The target is ribosome-binding factor A from an Omnitrophica bacterium.

Target sequence: MGIRPERVQEAFRREISSIIQKEIKDPRMGFITVTKVEVSKDLKNAYVYYSVLNQKEEMNTMHALRSSKGYIRKLVGDRIKMRYVPDITFRLDKSLENTRRVYDILDKIKKEKPDEHREDDRSDKEV

Starting nanobody, numbered sequentially along its chain: DVQLQASGGGSVQAGGSLRLSCVASQNIDDIQIVGWYRQVPGSQRERVALINSRRTYYAGSVEGRFTISRDNAKNSIYLQMNNLKPEDSAVYYCRAQGFDDYWGQGTQVTVSS

Co-folded model of the target and the binder:
């Protein structure tokens, strides 16, 4: 029952990820990963960042998350025994949609022919 | 800490079949995305097949030929590969992406014409 923000953020990431995997059956939800959770200093708000494998499914996934938000918040509250459960806001993680960075990487690949690319990269030129 | 052990690779002729298995050292029911990737030397790993609780994904090049499945009771992920082609030759890695990101050590698949 920690009140340290970092421990709360990690616990939320774990529990929200589990809930999305195991408890949400909405077929509109695509392949989604929770990438980060930020909790406000006053612990009243949690911002849950997610990515979606296929950009074409982003809108449907957003609708499914919005529709499930209250249920997710209830389950998180039950599992993490907090006195006050933060409001949850879902945000698309823009690291996959950083079009400037993705464009730069694609341009470099086209010019350099590839032996440089790192396997653990943050390039999201994807799919 | 979860350890993934991939197996089932080998050499087959084109048109053949193989079944890859990946066994986790502990329960993976909560893991959001599990699946198979492959890598040819000199290239990036590419996604081959993914599965979660709601759906499957297949790369276009393998759709219709490969089938991913998951047996949570055995902590296992499988890839049935039918009608193999020389371009399917690669090291195949299983991955479990949940709270942390786990990779198996890979199993070699070689398809000869």
């Amino acid at each position: 029952m920690g009140i340290r923000p970092e421990r709360v953020q990690e616990a939320f990431r774990r529990e929200i990820s589990s809930i999305i995997q195991k408890e949400i059956k909405d077929p509109r939800m695509g392949f989604i990963t929770v990438t980060k959770v930020e909790v406000s200093k006053d612990l009243k708000n949690a911002y849950v960042y997610y990515s979606v494998l296929n950009q074409k499914e982003e809108m449907n996934t957003m609708h499914a998350l919005r529709s499930s938000k209250g249920y997710i918040r209830k389950l998180v509250g039950d599992r993490i025994k907090m006195r006050y459960v933060p409001d949850i806001t879902f945000r698309l993680d823009k690291s996959l949609e950083n079009t400037r960075r993705v464009y730069d990487i694609l341009d470099k690949i086209k010019k350099e022919k590839p032996d440089e690319h790192r396997e653990d990269d943050r390039s999201d030129k994807e799919v | 800490d979860v350890q993934l052990q991939a197996s089932g690779g080998g050499s087959v002729q084109a048109g053949g079949s193989l079944r890859l298995s990946c066994v986790a050292s502990q329960n993976i029911d909560d893991i959001q995305i599990v699946g198979w990737y492959r890598q040819v030397p000199g290239s990036q790993r590419e996604r081959v097949a993914l599965i979660n609780s709601r759906r499957t994904y297949y790369a276009g090049s393998v759709e219709g030929r490969f089938t991913i499945s998951r047996d949570n009771a055995k902590n296992s992920i499988y890839l049935q590969m039918n009608n193999l082609k020389p371009e399917d030759s690669a090291v195949y890695y299983c991955r479990a992406q949940g709270f942390d990101d786990y990779w198996g050590q890979g199993t070699q698949v070689t398809v000869s014409s």

All structures here are predictions, and every effect on binding is computed from them rather than measured.

The first candidate is Q32S, in CDR1. The binder's Gln32 lies against target Ser17 and hydrogen-bonds both to it and to the backbone of Val34. Predicted affinity is about unchanged, so the starting design remains the parent. Ser32 only grazes target Gln21, Ile32 and Thr33, and the binder shifts, giving up some other contacts while its Arg54 gains a hydrogen bond to the backbone of target Gly30. That adjustment may offset the losses.

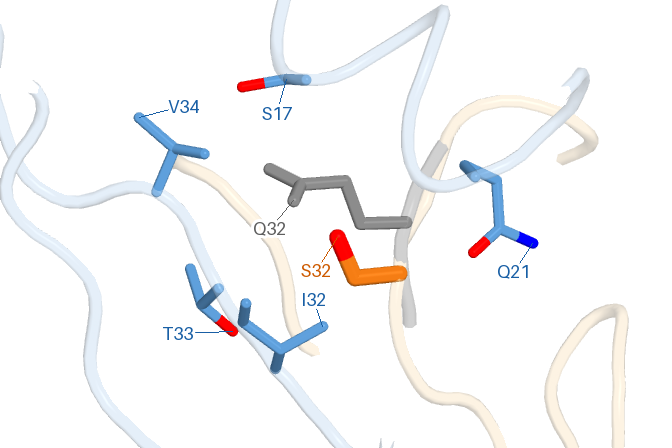
Q32S, with the old side chain in gray, the new one in orange, and target Ser17, Gln21, Ile32, Thr33 and Val34 in blue. Each close-up shows one of several predicted models, with close polar atoms joined by dashes; the discussion ignores those that don't recur across predictions.

N52E changes a CDR2 asparagine that rests on target Phe31. The candidate is a poorer predicted binder than the parent. It cannot be placed reliably on the target, so its contacts are unknown, but a charge beside an aromatic ring is plausibly costly to bury.

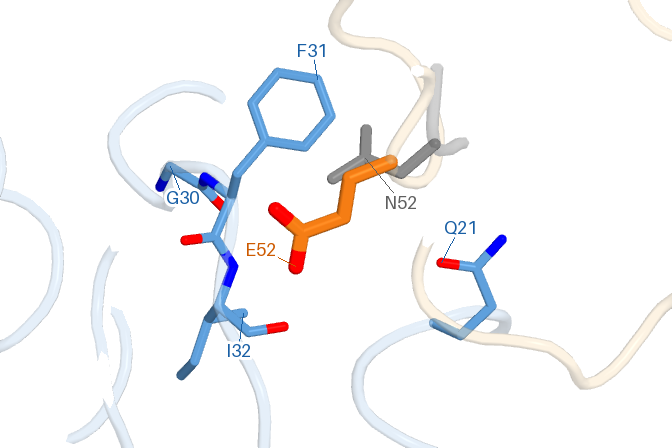
N52E laid onto the parent's pose, near target Gly30, Phe31 and Ile32.

N52L offers the same target Phe31 a hydrophobic neighbor in place of the asparagine. Computed binding goes down, and the pose is again uncertain. Charge alone cannot explain both results, which suggests that the position needs asparagine's compact, neutral but polar side chain.

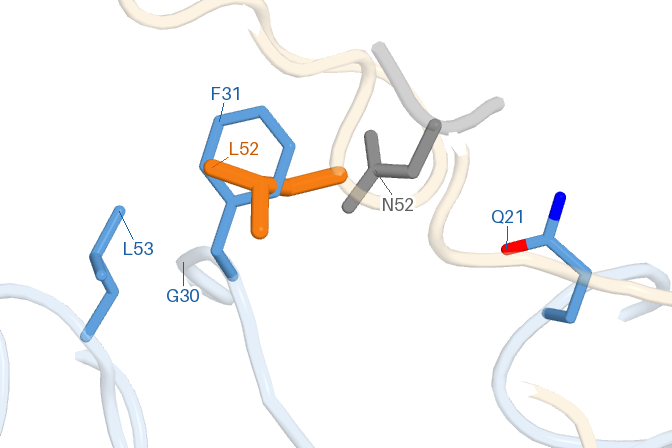
N52L laid onto the parent's pose, near target Gly30, Phe31 and Leu53.

In CDR3, Q97W enlarges a glutamine that just brushes target Thr33. The candidate scores level with the parent and is not kept. Trp97 lies against target Thr33 and Leu53, but the pose moves, parting binder Tyr57 from that leucine and breaking the backbone hydrogen bond from binder Ile31 to target Gln21. The gains and losses appear to cancel.

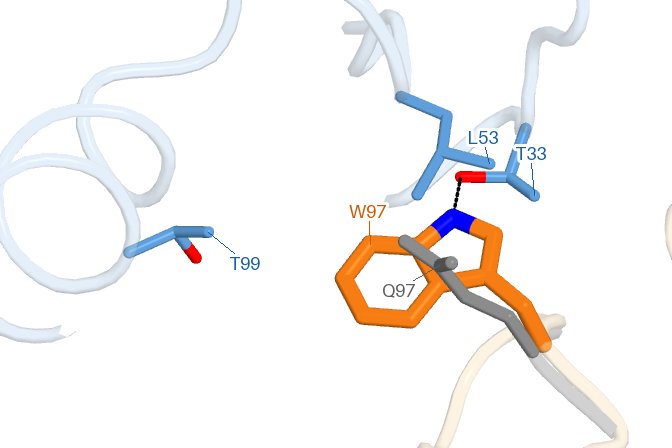
Q97W with target Thr33, Leu53 and Thr99, the parent laid onto the new pose.

Y57G removes a CDR2 ring that sits against target Phe31 and Leu53. Predicted affinity rises, and this candidate becomes the parent. Gly57 hardly reaches Phe31, but the binder resettles so that its Gln32 meets target Thr33 and its Ile33 meets target Ile32 and Leu53. Binder Asp30 loses its packing with target Lys22, and binder Arg54 its bond to the backbone of target Met29. The tyrosine, despite its own contacts, may have been keeping CDR1 from a closer fit against the target's strand.

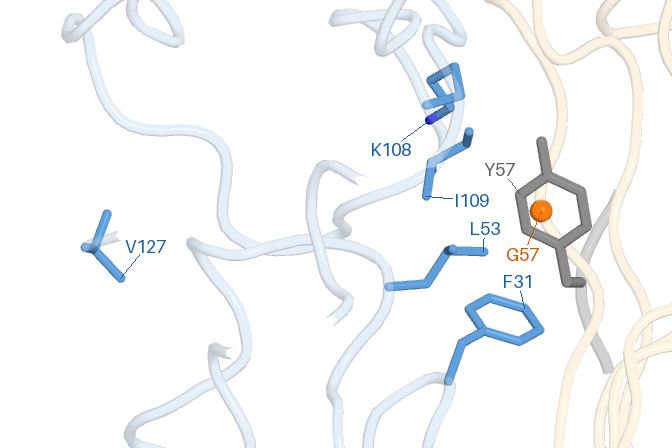
Y57G and nearby target residues, including Phe31 and Leu53.

S53L replaces a CDR2 serine that touches target Gln21 and hydrogen-bonds to its backbone. The swap is predicted to be harmless, but brings no gain and is left behind. The leucine spans target Gln21 and Lys22 without the hydrogen bond, and a shift separates binder Ile33 from target Ile32. The wider contact probably just pays for what is lost.

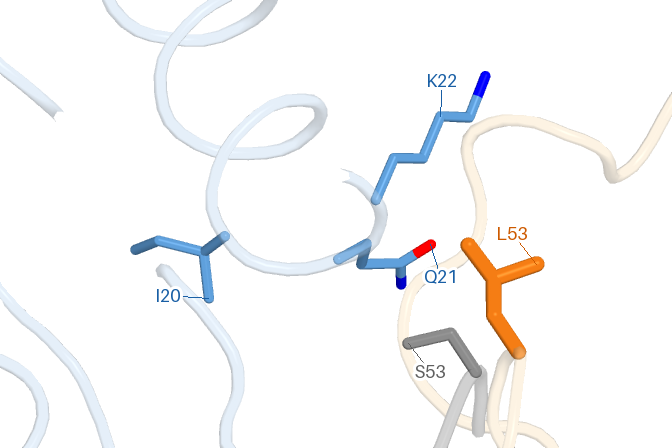
S53L beside target Ile20, Gln21 and Lys22.

Y58E alters a CDR2 tyrosine that has no consistent contact with the target. The candidate scores below the parent. The pose changes and Glu58 makes a backbone hydrogen bond to target Lys108, which does not explain the decline. The tyrosine may help support the nanobody's own structure.

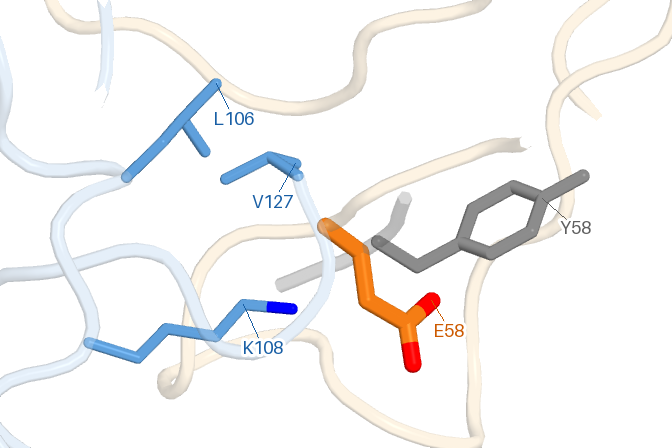
Y58E with target Leu106, Lys108 and Val127.

I31D puts an acid in CDR1, where the backbone of Ile31 hydrogen-bonds to target Gln21. Predicted affinity falls, and no dependable pose emerges. Aspartate could in principle make the same backbone bond, so the isoleucine side chain may matter for holding the loop in shape.

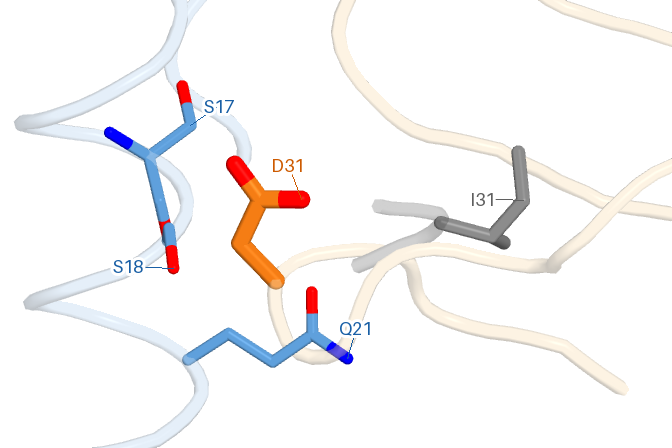
I31D laid onto the parent's pose, near target Ser17, Ser18 and Gln21.

F99L trims the CDR3 phenylalanine that lies across Arg13, Arg14 and Ser17 of the target's helix and Val34 of its strand. Computed binding holds about steady, and the parent keeps Phe99. Leu99 still touches both arginines and makes a backbone hydrogen bond to Arg13, while in the shifted pose binder Gln32 bonds to target Ser17. In this parent, new polar contacts seem able to make up for a smaller hydrophobic group.

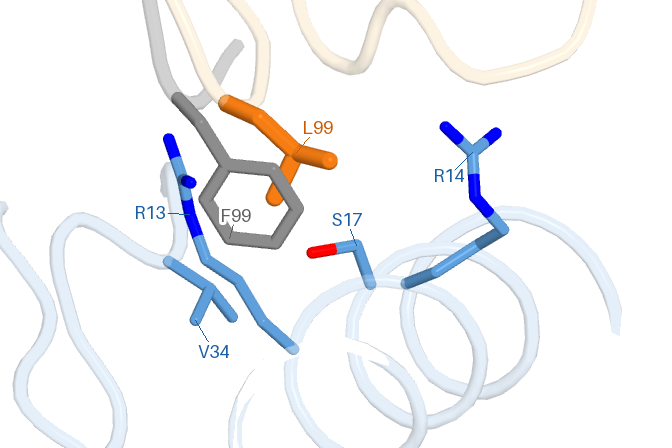
F99L with target Arg13, Arg14, Ser17 and Val34, the parent laid onto the new pose.

Q32Y exchanges the CDR1 glutamine, which now touches target Thr33 and bonds to the backbone of Val34, for an aromatic residue. The candidate is neither a better nor a poorer predicted binder, and is not adopted. Tyr32 finds no lasting partner, but the binder moves so that its Asp29 forms a salt bridge with target Lys22, its Asp30 leans on that lysine, and its Ile31 meets target Ser18. The rest of the loop apparently compensates.

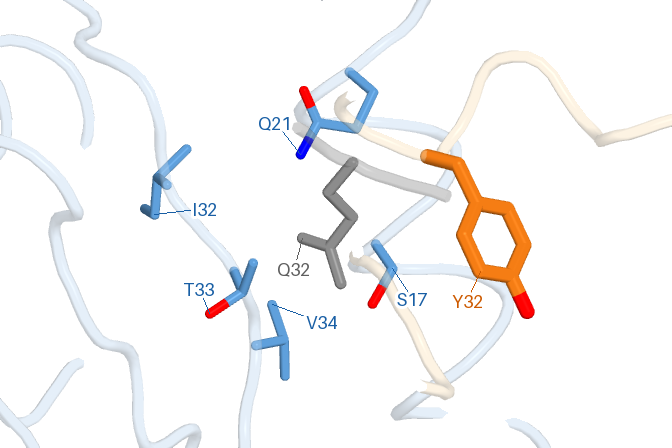
Q32Y among target Ser17, Gln21, Thr33 and Val34.

R95S shortens an arginine at the base of CDR3 that makes only glancing contact with target Leu53. The swap is predicted to be harmful and leaves the binder's placement uncertain. So slight a contact hardly accounts for that, and Arg95 may instead brace the binder's loops.

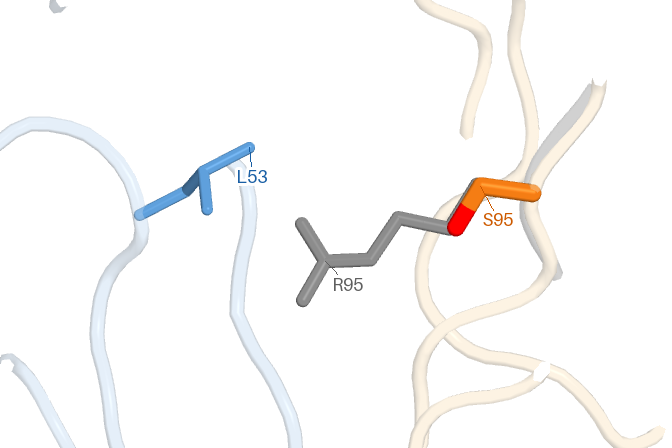
R95S laid onto the parent's pose, with target Leu53.

R54L replaces the CDR2 arginine that lies along target Met29 and hydrogen-bonds to the backbone of Ile20 and Ile24, where the helix gives way to a loop. Computed binding goes down. Leu54 touches target Lys25 instead, and the altered pose takes binder Phe99 off target Ser17. Backbone carbonyls exposed at the end of a helix suit a positively charged hydrogen-bond donor, and leucine's inability to engage them is the likely cause.

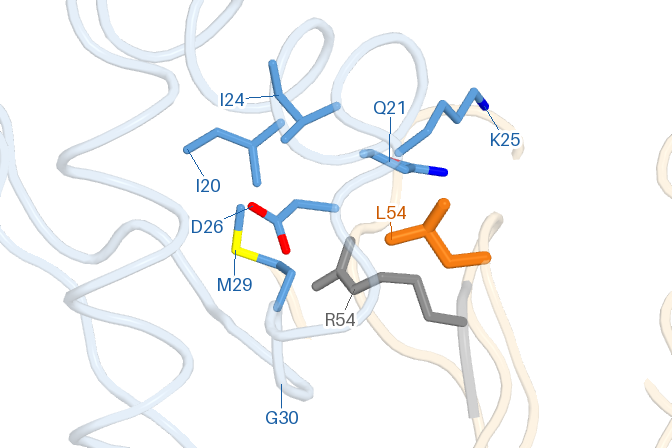
R54L with target Ile20, Ile24, Lys25 and Met29 among the surrounding residues.

S53Q puts a longer polar side chain in place of the serine that contacts target Gln21 and bonds to its backbone. Predicted affinity rises sharply, and the new parent carries Y57G+S53Q. Gln53 lies against target Gln21 and Lys22, and binder Ile33 leaves target Ile32, both as with leucine, so those changes alone cannot explain the gain. The difference may lie in how the binder settles: its Arg54 adds a hydrogen bond to the backbone of target Gln21, and its Phe99 reaches target Lys36.

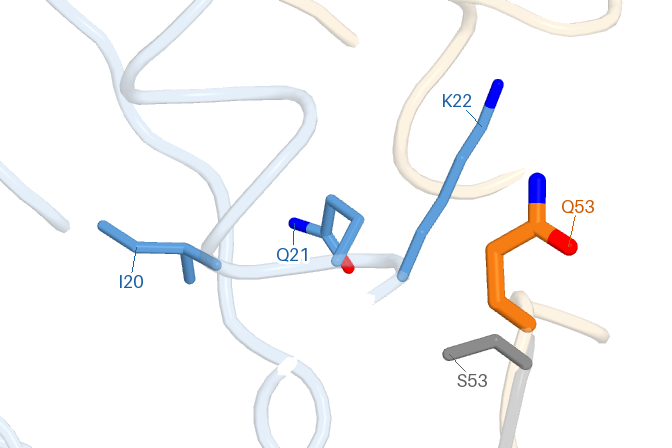
S53Q beside target Ile20, Gln21 and Lys22.

Q97L makes a CDR3 position hydrophobic where glutamine only skims target Thr33 and Leu53. The candidate scores about the same as the parent, which retains Gln97. Leu97 settles against target Leu53. As with tryptophan, added nonpolar contact here seems to count for little.

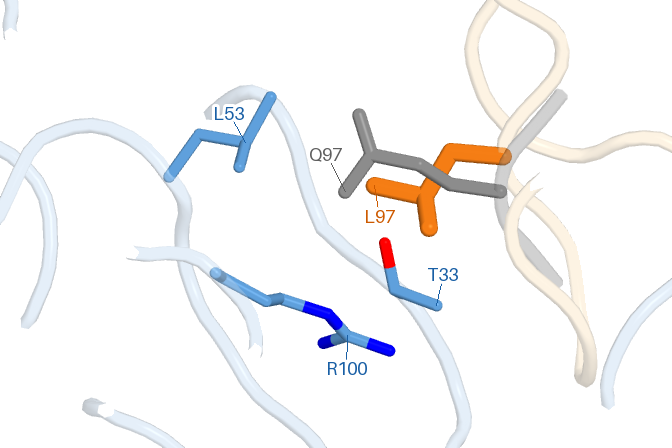
Q97L with target Thr33, Leu53 and Arg100.

Q53Y places a ring where the binder's Gln53 rests on target Gln21 and Lys22. The candidate is a better predicted binder and takes over as parent. Tyr53 touches the same residues, while a shift costs the salt bridge from binder Asp30 to target Arg14 and the contact of binder Gln44 with target Tyr103. The ring may cover the aliphatic parts of Gln21 and Lys22 more fully. Like glutamine and unlike leucine, tyrosine also has a polar tip, which could suit this polar stretch of helix.

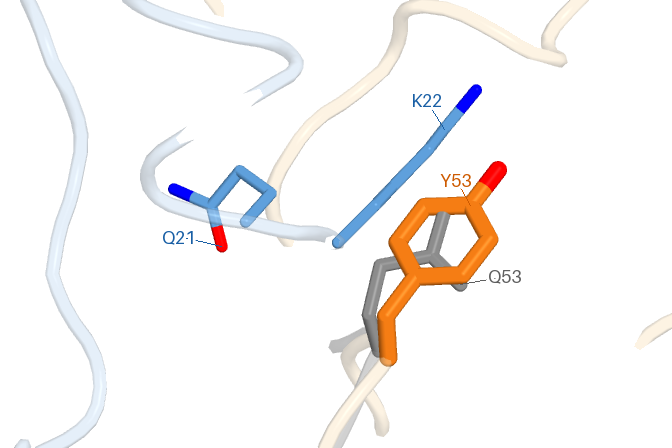
Q53Y against target Gln21 and Lys22.

F99L is applied to this parent, in which Phe99 spans target Arg13, Ser17, Val34, Thr35 and Lys36. Computed binding goes down steeply. Leu99 holds only Arg13 and Thr35, and the shifted pose adds a contact between binder Arg55 and target Gly30. The ring now reaches further along the strand than when this swap was harmless, and leucine gains no hydrogen bonds this time, which probably explains the difference.

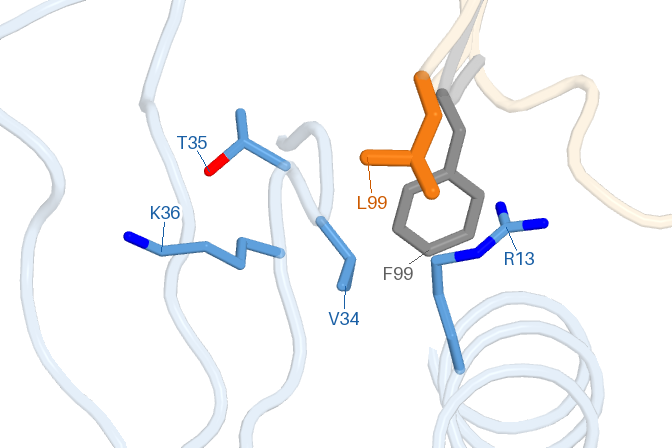
F99L with target Arg13, Val34, Thr35 and Lys36, the parent laid onto the new pose.

Q32Y is also repeated, with the binder's Gln32 now nestled among target Gln21, Thr33 and Val34 and hydrogen-bonded to Gln21 and the Val34 backbone. The candidate scores below the parent. Tyr32 lies on the target's helix at Ser17, Ser18 and Gln21, and binder Phe99 gives up target Val34, Thr35 and Lys36 for Arg14. Losing hold of the strand likely outweighs a new salt bridge between binder Arg47 and target Asp104.

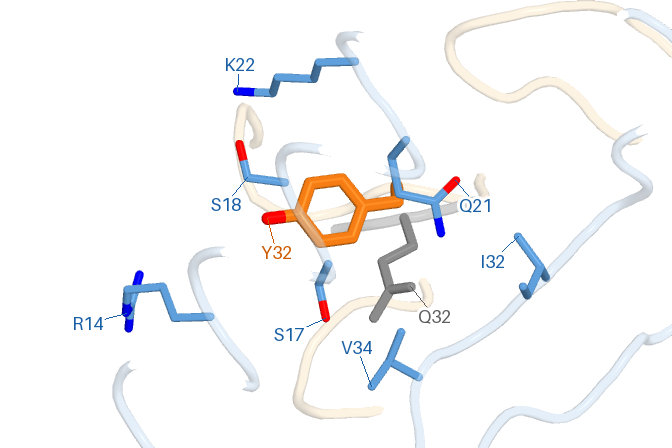
Q32Y among target Arg14, Ser17, Ser18, Gln21 and Val34.

The best design overall is S53Y+Y57G, a far better predicted binder than the starting nanobody, with a confidently modelled interface.

Final sequence: DVQLQASGGGSVQAGGSLRLSCVASQNIDDIQIVGWYRQVPGSQRERVALINYRRTGYAGSVEGRFTISRDNAKNSIYLQMNNLKPEDSAVYYCRAQGFDDYWGQGTQVTVSS

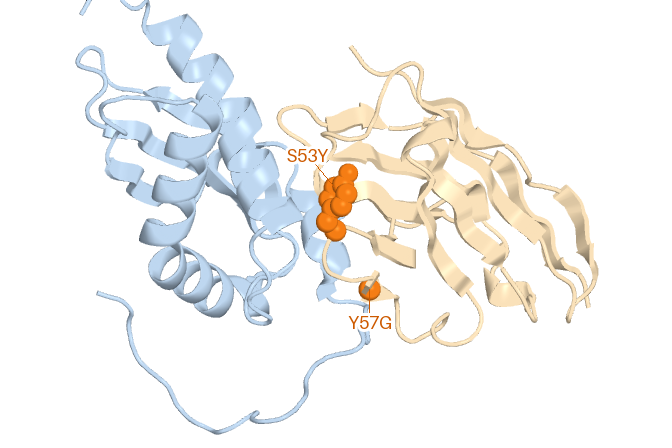
The final complex, with the target in pale blue, the binder in pale orange, and the side chains changed by S53Y+Y57G as orange spheres.

The predictions favor a binder that holds both the target's helix from Arg13 to Lys22 and its strand from Ile32 to Lys36. Binder Phe99 bridges them with an aromatic ring, and Gln32 with a hydrogen-bonding amide. Binder position 54 favors arginine, which bonds to the backbone of target Ile20, Gln21, Ile24 and Gly30. Beside it, position 53 does best with a large side chain bearing a polar tip, tyrosine ahead of glutamine, laid over target Gln21 and Lys22.

Target Phe31 and Leu53 form a hydrophobic patch, covered by binder Ile33 and Leu50, with Asn52 and Arg55 also against the phenylalanine. Here the predictions prefer asparagine at binder position 52 and glycine over tyrosine at 57. Salt bridges from binder Asp29 to target Lys22 and from binder Arg55 to target Glu57 appear in the final model, though no swap tests them.

The predictions argue against glutamate or leucine at binder position 52, leucine at 54, acids at 31 and 58, and serine at 95, even where the original side chain makes little contact with the target. Extra hydrophobic bulk at 97 earns nothing. Leucine at 99 and tyrosine at 32 are tolerated alongside Ser53 but lower predicted affinity alongside Tyr53, so a swap that looks harmless in one parent needs checking again in another.